# Refining a minibinder against a MaoC family dehydratase domain

The surface covered by this binder combined an exposed strand, a neighbouring helical patch and a positively charged corner. It belonged to a MaoC family dehydratase N-terminal domain-containing protein from Chloroflexota.

Target sequence: MSKGAQDLILQQPGNELAVLELTVTPELNQQFLYAMEDFHPRYLETSGNEQPIVHPSLLLLMSIPSKSPSFHLPPGWAIIHAGDETEFIQPARVGTKLLISWKVAKVWEKRGKPYSEVDTRIVDENGVDILRRKVIITYTVYRDAQQEEGGH

Starting 64-residue minibinder: MIKLILNLDDFLEEKEDYKIIDTDPIPFRYLPDGTATATYTVLYEDKDGNKYVETVPVKVEYED

A model of the two together, with the target as the first chain:
């Protein structure tokens, strides 16, 4: 671990990142559908007064740990997605406020590199569970454009 | 309920001498038969600066 290891907020078990409040607007969801070239009727159709369903990949994008308002890393560091278990519990509707939370569940090392599991949840404003994830991350360091050597 | 499972442990071991540059979100799609697919794309670089793209499959599980 480098001198900046104490700044690795995802390497402290039990640490909770700041919650992200997110309302997916119709414009954002539609822009995402065009970017994905995915026009499945579930994302376009309404029934009565219900809004369309938020695209699941948009929820995946917005629930990575780097989206938390309190997320930070030392200069030149980035997180790497090493694993993921995601459960889609209930669809989210466009226009509904969502709350996205992150908690570091456990940390370990593999070949001298730090890893962590970040337990992630999305709930709506009424407390309905939308999504649960276990995100496994590790790190890369861009300074000197090389991997750590001899570190363990 | 749909569950997605991604495991990059073997990939990261095989690419130990490479630098992972970027990853795309898991593109999720419903298929006409009612099932779903998801994939995961990794951009990586060798020591000479050459860049490569590889798609890693995401396992999809169904409950109820």
């Amino acid at each position: 671990m480098s001198k900046g290891a104490q700044d690795l907020i995802l390497q402290q078990p039990g640490n909770e990142l700041a919650v992200l409040e997110l309302t997916v607007t119709p414009e954002l969801n539609q822009q995402f559908l065009y970017a994905m070239e995915d026009f499945h009727p579930r994302y376009l159709e309404t029934s009565g007064n219900e809004q369309p369903i938020v695209h699941p990949s948009l929820l995946l994008l917005m629930s990575i740990p780097s989206k938390s308002p309190s997320f930070h890393l030392p200069p030149g560091w980035a997180i790497i997605h090493a694993g993921d278990e995601t459960e889609f519990i209930q669809p989210a509707r466009v226009g509904t406020k969502l709350l996205i939370s992150w908690k570091v569940a456990k940390v370990w090392e593999k070949r001298g590199k730090p890893y962590s599991e970040v337990d992630t949840r999305i709930v709506d404003e009424n407390g309905v569970d939308i999504l649960r994830r276990k995100v496994i991350i590790t790190y890369t360091v861009y300074r000197d454009a090389q991997q750590e050597e001899g570190g363990h | 309920m749909i569950k997605l499972i991604l495991n990059l442990d073997d990939f990261l071991e095989e690419k130990e001498d490479y630098k992972i540059i970027d990853t795309d979100p898991i593109p999720f799609r419903y298929l006409p038969d009612g099932t779903a697919t998801a994939t995961y794309t990794v951009l990586y670089e060798d020591k000479d600066g050459n860049k490569y793209v590889e798609t890693v499959p995401v396992k999809v599980e169904y409950e109820d």

At the outset, binder I2, L4, L6 and L8 made backbone hydrogen bonds with target F88, T86, D84 and A82, respectively. Binder F28, R29 and Y30 covered the helical patch, while the binder's first helix faced target K110 and R111.

All structures and outcomes here were computed, with a predicted interface score standing in for experiment. Each candidate was built from and compared with the parent, the best design up to that point.

## Y40I

Y40I was predicted to be helpful, and this candidate became the parent. Isoleucine, in the binder's fourth strand, rested against target H81 as tyrosine had. Binder L4 and L6 gained contacts with target T86 and H81, and binder K19 formed a hydrogen bond to the backbone of target V141. The smaller, strand-favoring side chain may have let the surfaces settle closer.

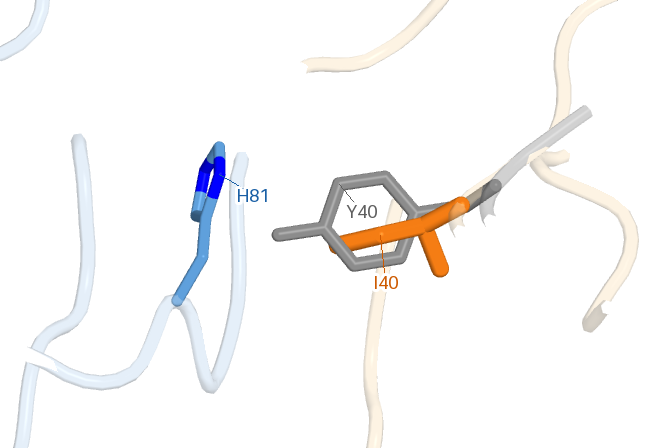
Y40I beside target H81, with the old side chain in gray, the new one in orange and the target residue in blue. These views use one predicted model apiece and draw its polar contacts as dashes; some don't hold up in repeat predictions, and the text doesn't count them.

## I2R

I2R underperformed in silico and was dropped. The backbone bond to target F88 survived, but arginine lost isoleucine's contact with that residue, as did binder F28. This aromatic site probably prefers a nonpolar neighbour.

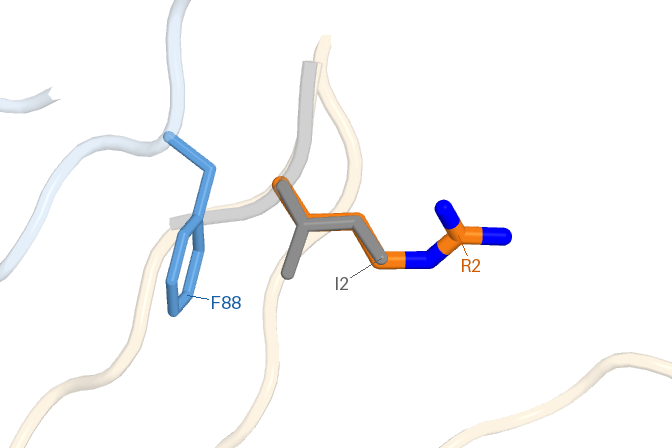
I2R beside target F88.

## D22W

D22W was predicted to be harmless, though no gain, so the parent stayed. Aspartate only grazed target I80 from the binder's second strand, and the much larger tryptophan did no more.

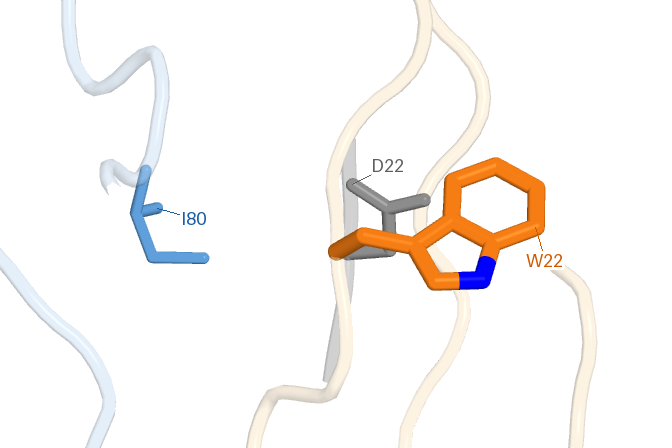
D22W near target I80.

## I20Y

The I20Y candidate scored about level with the parent and was not kept. Isoleucine had touched target I80 and made a backbone hydrogen bond to target T140, whereas tyrosine leaned on target Y142. Binder K19 lost its bond to target V141, but new contacts from binder D9 and L12 may have compensated.

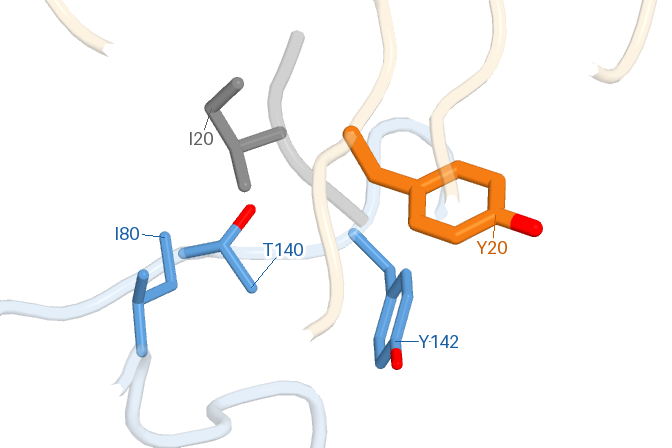
I20Y with target I80, T140 and Y142.

## E13K/E61K

E13K/E61K was predicted to bind better and became the parent. In the binder's helix, K13 lay against target R111, which glutamate had only brushed. Binder D9 gained a salt bridge to that arginine and closer contact with target K110, a plausible source of the benefit. Binder position 61 had no lasting target contact in either form, but neither replacement was tested alone.

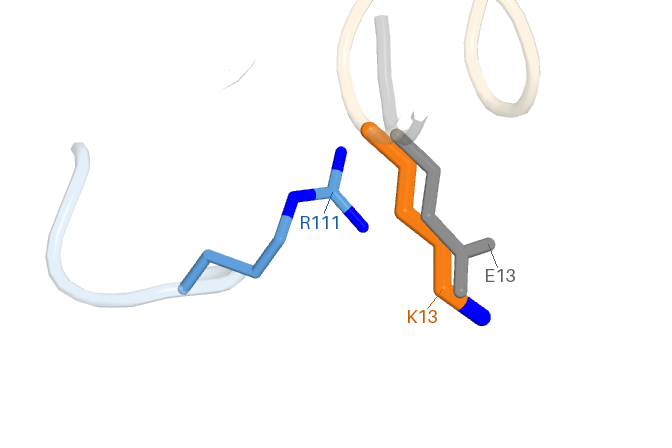
E13K beside target R111.

## T23N/V56L

T23N/V56L was inferior by the score and was discarded. Binder T23 had hydrogen-bonded to the backbone of target H81, while asparagine found no stable partner. Binder position 56 stayed out of the interface. Contacts from binder I26 to target D84 and from binder I40 to target H81 also vanished, suggesting a loosened central region, though either replacement could have contributed.

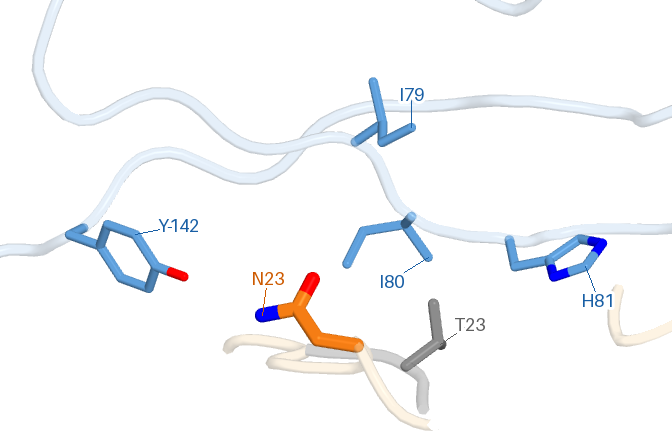
T23N with target I79, I80, H81 and Y142.

## T23S/F28W

T23S/F28W was predicted to destabilize the complex severely, so the parent stood. Serine kept the bond to the backbone of target H81. Tryptophan, like phenylalanine, sat against target P56 and F88 and kept a backbone bond to target S57. These unchanged contacts did not explain the large drop.

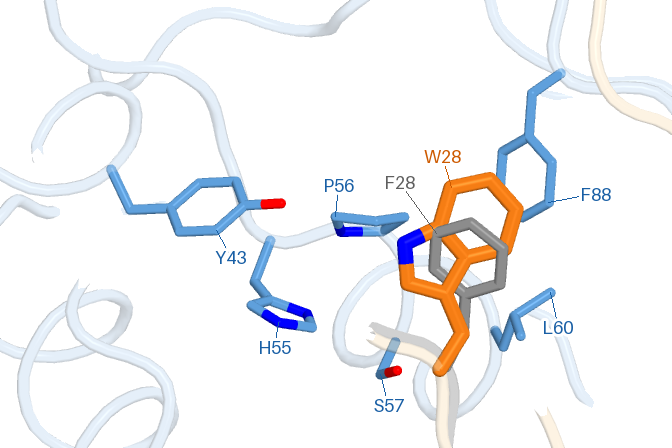
F28W among target Y43, H55, P56, S57, L60 and F88.

## E16Q

E16Q made little difference in silico and was left out. Glutamine in this binder loop met target R111 more fully than glutamate had, so extra contact did not by itself bring a benefit.

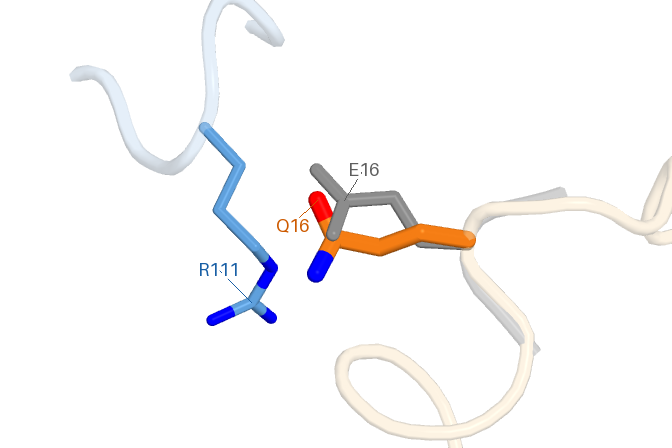
E16Q beside target R111.

## K59E

The prediction for K59E was neutral, and the parent was retained. Neither side chain engaged the target from the binder's sixth strand, although binder I5 picked up a contact with target E85.

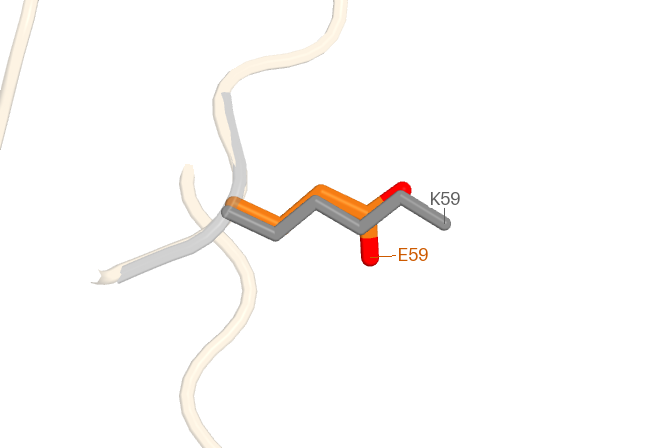
K59E, with no target residue close enough to draw.

## T41K

T41K was predicted to be harmless but offered no advantage and was not adopted. Although next to binder I40, this position had no persistent target contact before or after. Neighbouring side chains in a strand usually point in opposite directions.

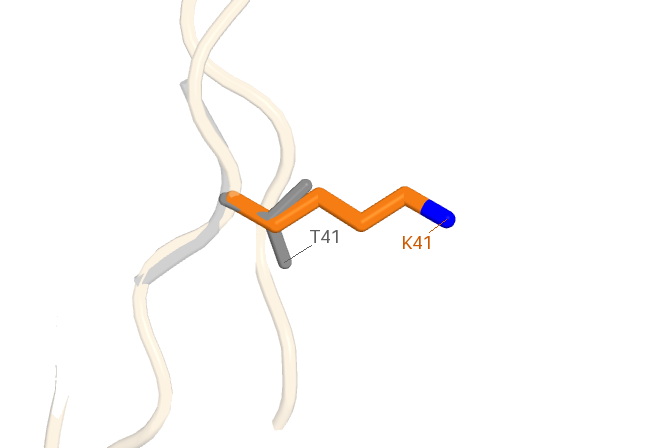
T41K, with no target residue near enough to show.

## N7E/T23H

N7E/T23H underperformed by a wide margin in silico and was rejected. Binder position 7 skimmed target A82 in both forms. Histidine kept the bond to the backbone of target H81 and pressed against target I80 and H81. Despite gains elsewhere, binder L4 lost its side-chain contact with target T86, and binder I21 parted from target Y142. The ring may have disturbed the fit, but its effect could not be separated from that of the new charge.

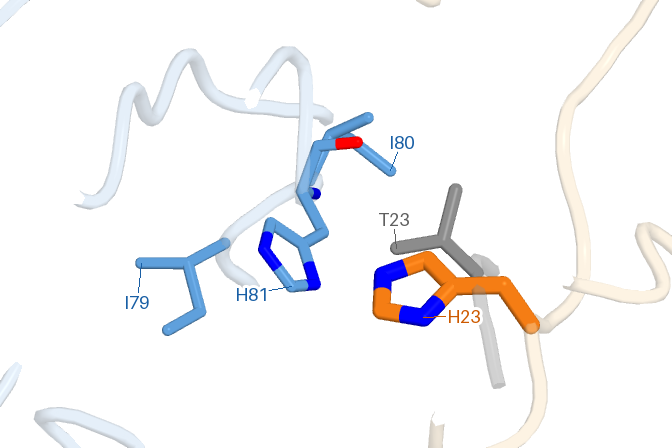
T23H with target I79, I80 and H81.

## L8I/I20V

L8I/I20V was predicted to bind worse and was set aside. Binder position 8 still engaged target A82, and position 20 kept its contacts with target I80 and T140. Binder L12, however, lost touch with target A82. One or both replacements may have subtly reshaped this nonpolar cluster.

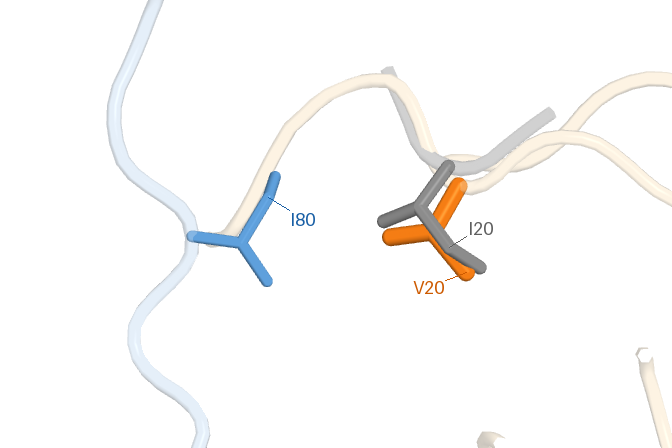
I20V beside target I80.

## K13R/R29Q

K13R/R29Q roughly tied with the parent by the score and was not carried forward. Binder R13 stayed against target R111, putting like charges close together. Binder R29 had touched target M36 and hydrogen-bonded to the backbones of target M36 and E37, whereas glutamine met target D38. Binder K19 and I21 also lost contact with target Y142, all without an evident net cost.

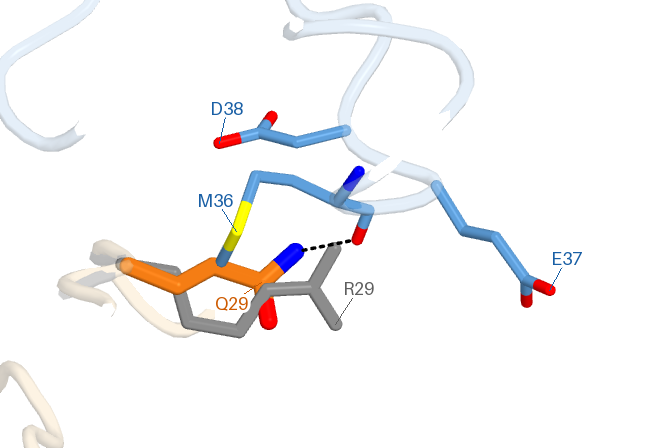
R29Q with target M36, E37 and D38.

## F28W

On its own, F28W was predicted to be harmful, and phenylalanine stayed. Contacts with target P56, S57 and F88 persisted, so a poorer fit of the larger ring was only an inference. The drop was smaller than with T23S/F28W, suggesting that serine had added to that loss despite keeping its hydrogen bond.

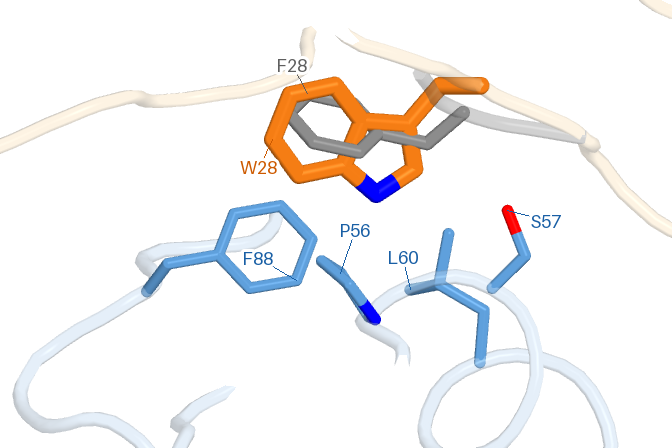
F28W with target P56, S57, L60 and F88.

## Y30M

Y30M left the score about unchanged and was not retained. Tyrosine had rested on target R42, while methionine made only glancing contact with target D38, R42 and Y43. Binder K19 also slipped off target Y142. The aromatic ring thus seemed dispensable.

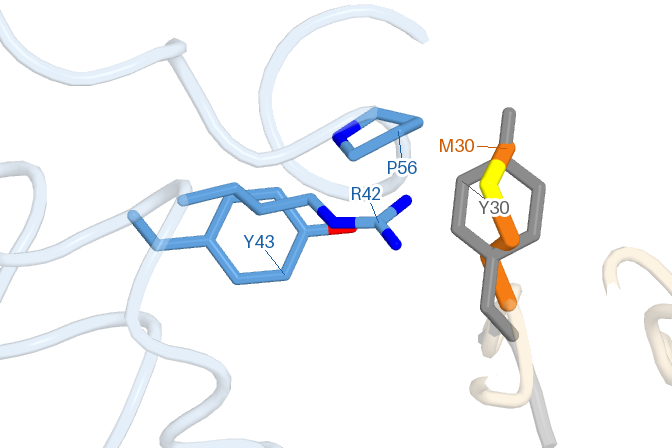
Y30M with target R42, Y43 and P56.

## D22F

D22F was predicted to destabilize the complex and was dropped. Like aspartate, phenylalanine scarcely reached target I80, and elsewhere binder K3 lost a salt bridge to target E87. Because tryptophan had been tolerated here in an earlier parent, neither bulk nor loss of charge readily explained the result.

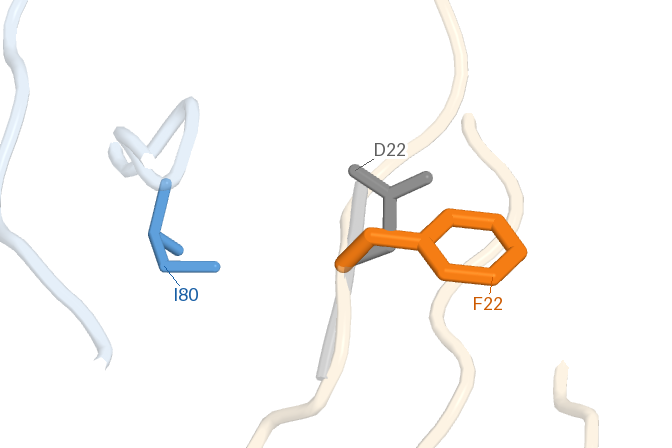
D22F near target I80.

## P27V

P27V outperformed the parent in silico and replaced it. Both residues lay against target M36, so the contacts offered no explanation. Valine favors extended backbones and has the amide hydrogen that proline lacks, which may have suited the binder's third strand.

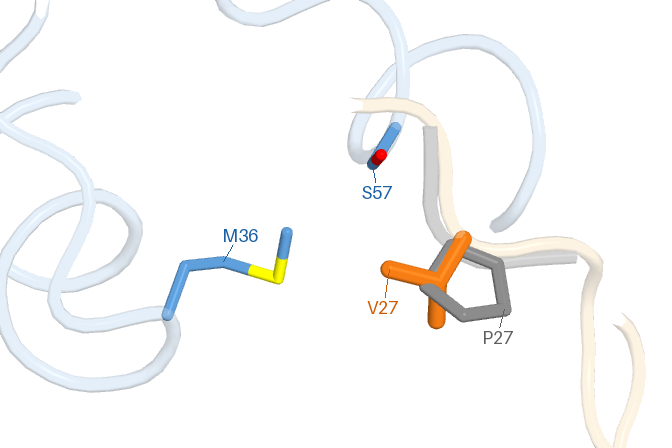
P27V with target M36 and S57.

## The final design: E13K/P27V/Y40I/E61K

The best design overall carried E13K/P27V/Y40I/E61K. It was far superior to the start by the score, and its interface was predicted with confidence.

Final sequence: MIKLILNLDDFLKEKEDYKIIDTDPIVFRYLPDGTATATITVLYEDKDGNKYVETVPVKVKYED

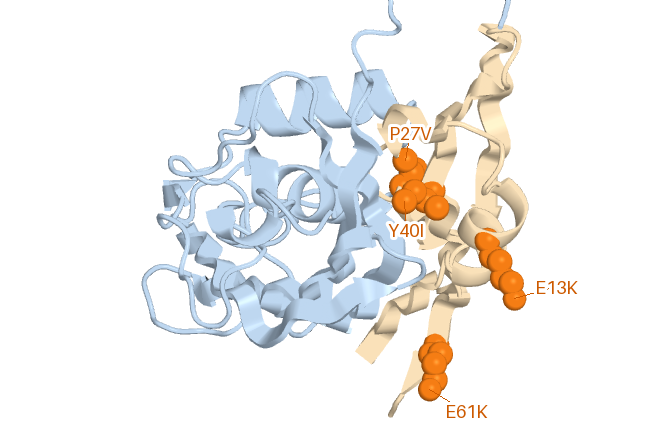
The final complex, with the target in pale blue, the binder in pale orange and side chains that differ from the start as orange spheres.

## What this target wants from a binder

The predictions favored backbone pairing of binder positions 2, 4, 6 and 8 along target A82 to F88, flanked by well-fitted nonpolar side chains. These included binder I2 and F28 around target F88, binder I40 against target H81, and valine rather than proline at binder position 27, beside target M36. Among polar contacts, the favored design kept binder T23 bonded to the backbone of target H81 and acidic binder D9 paired with target K110 and R111, with binder K13 alongside.

On the binder, the predictions argued against arginine at 2, phenylalanine at 22, tryptophan at 28 and the L8I/I20V pair. Every candidate that replaced T23 also fared worse, though each carried a second replacement. Binder positions 16, 30, 41 and 59 tolerated the replacements tried, without any predicted gain.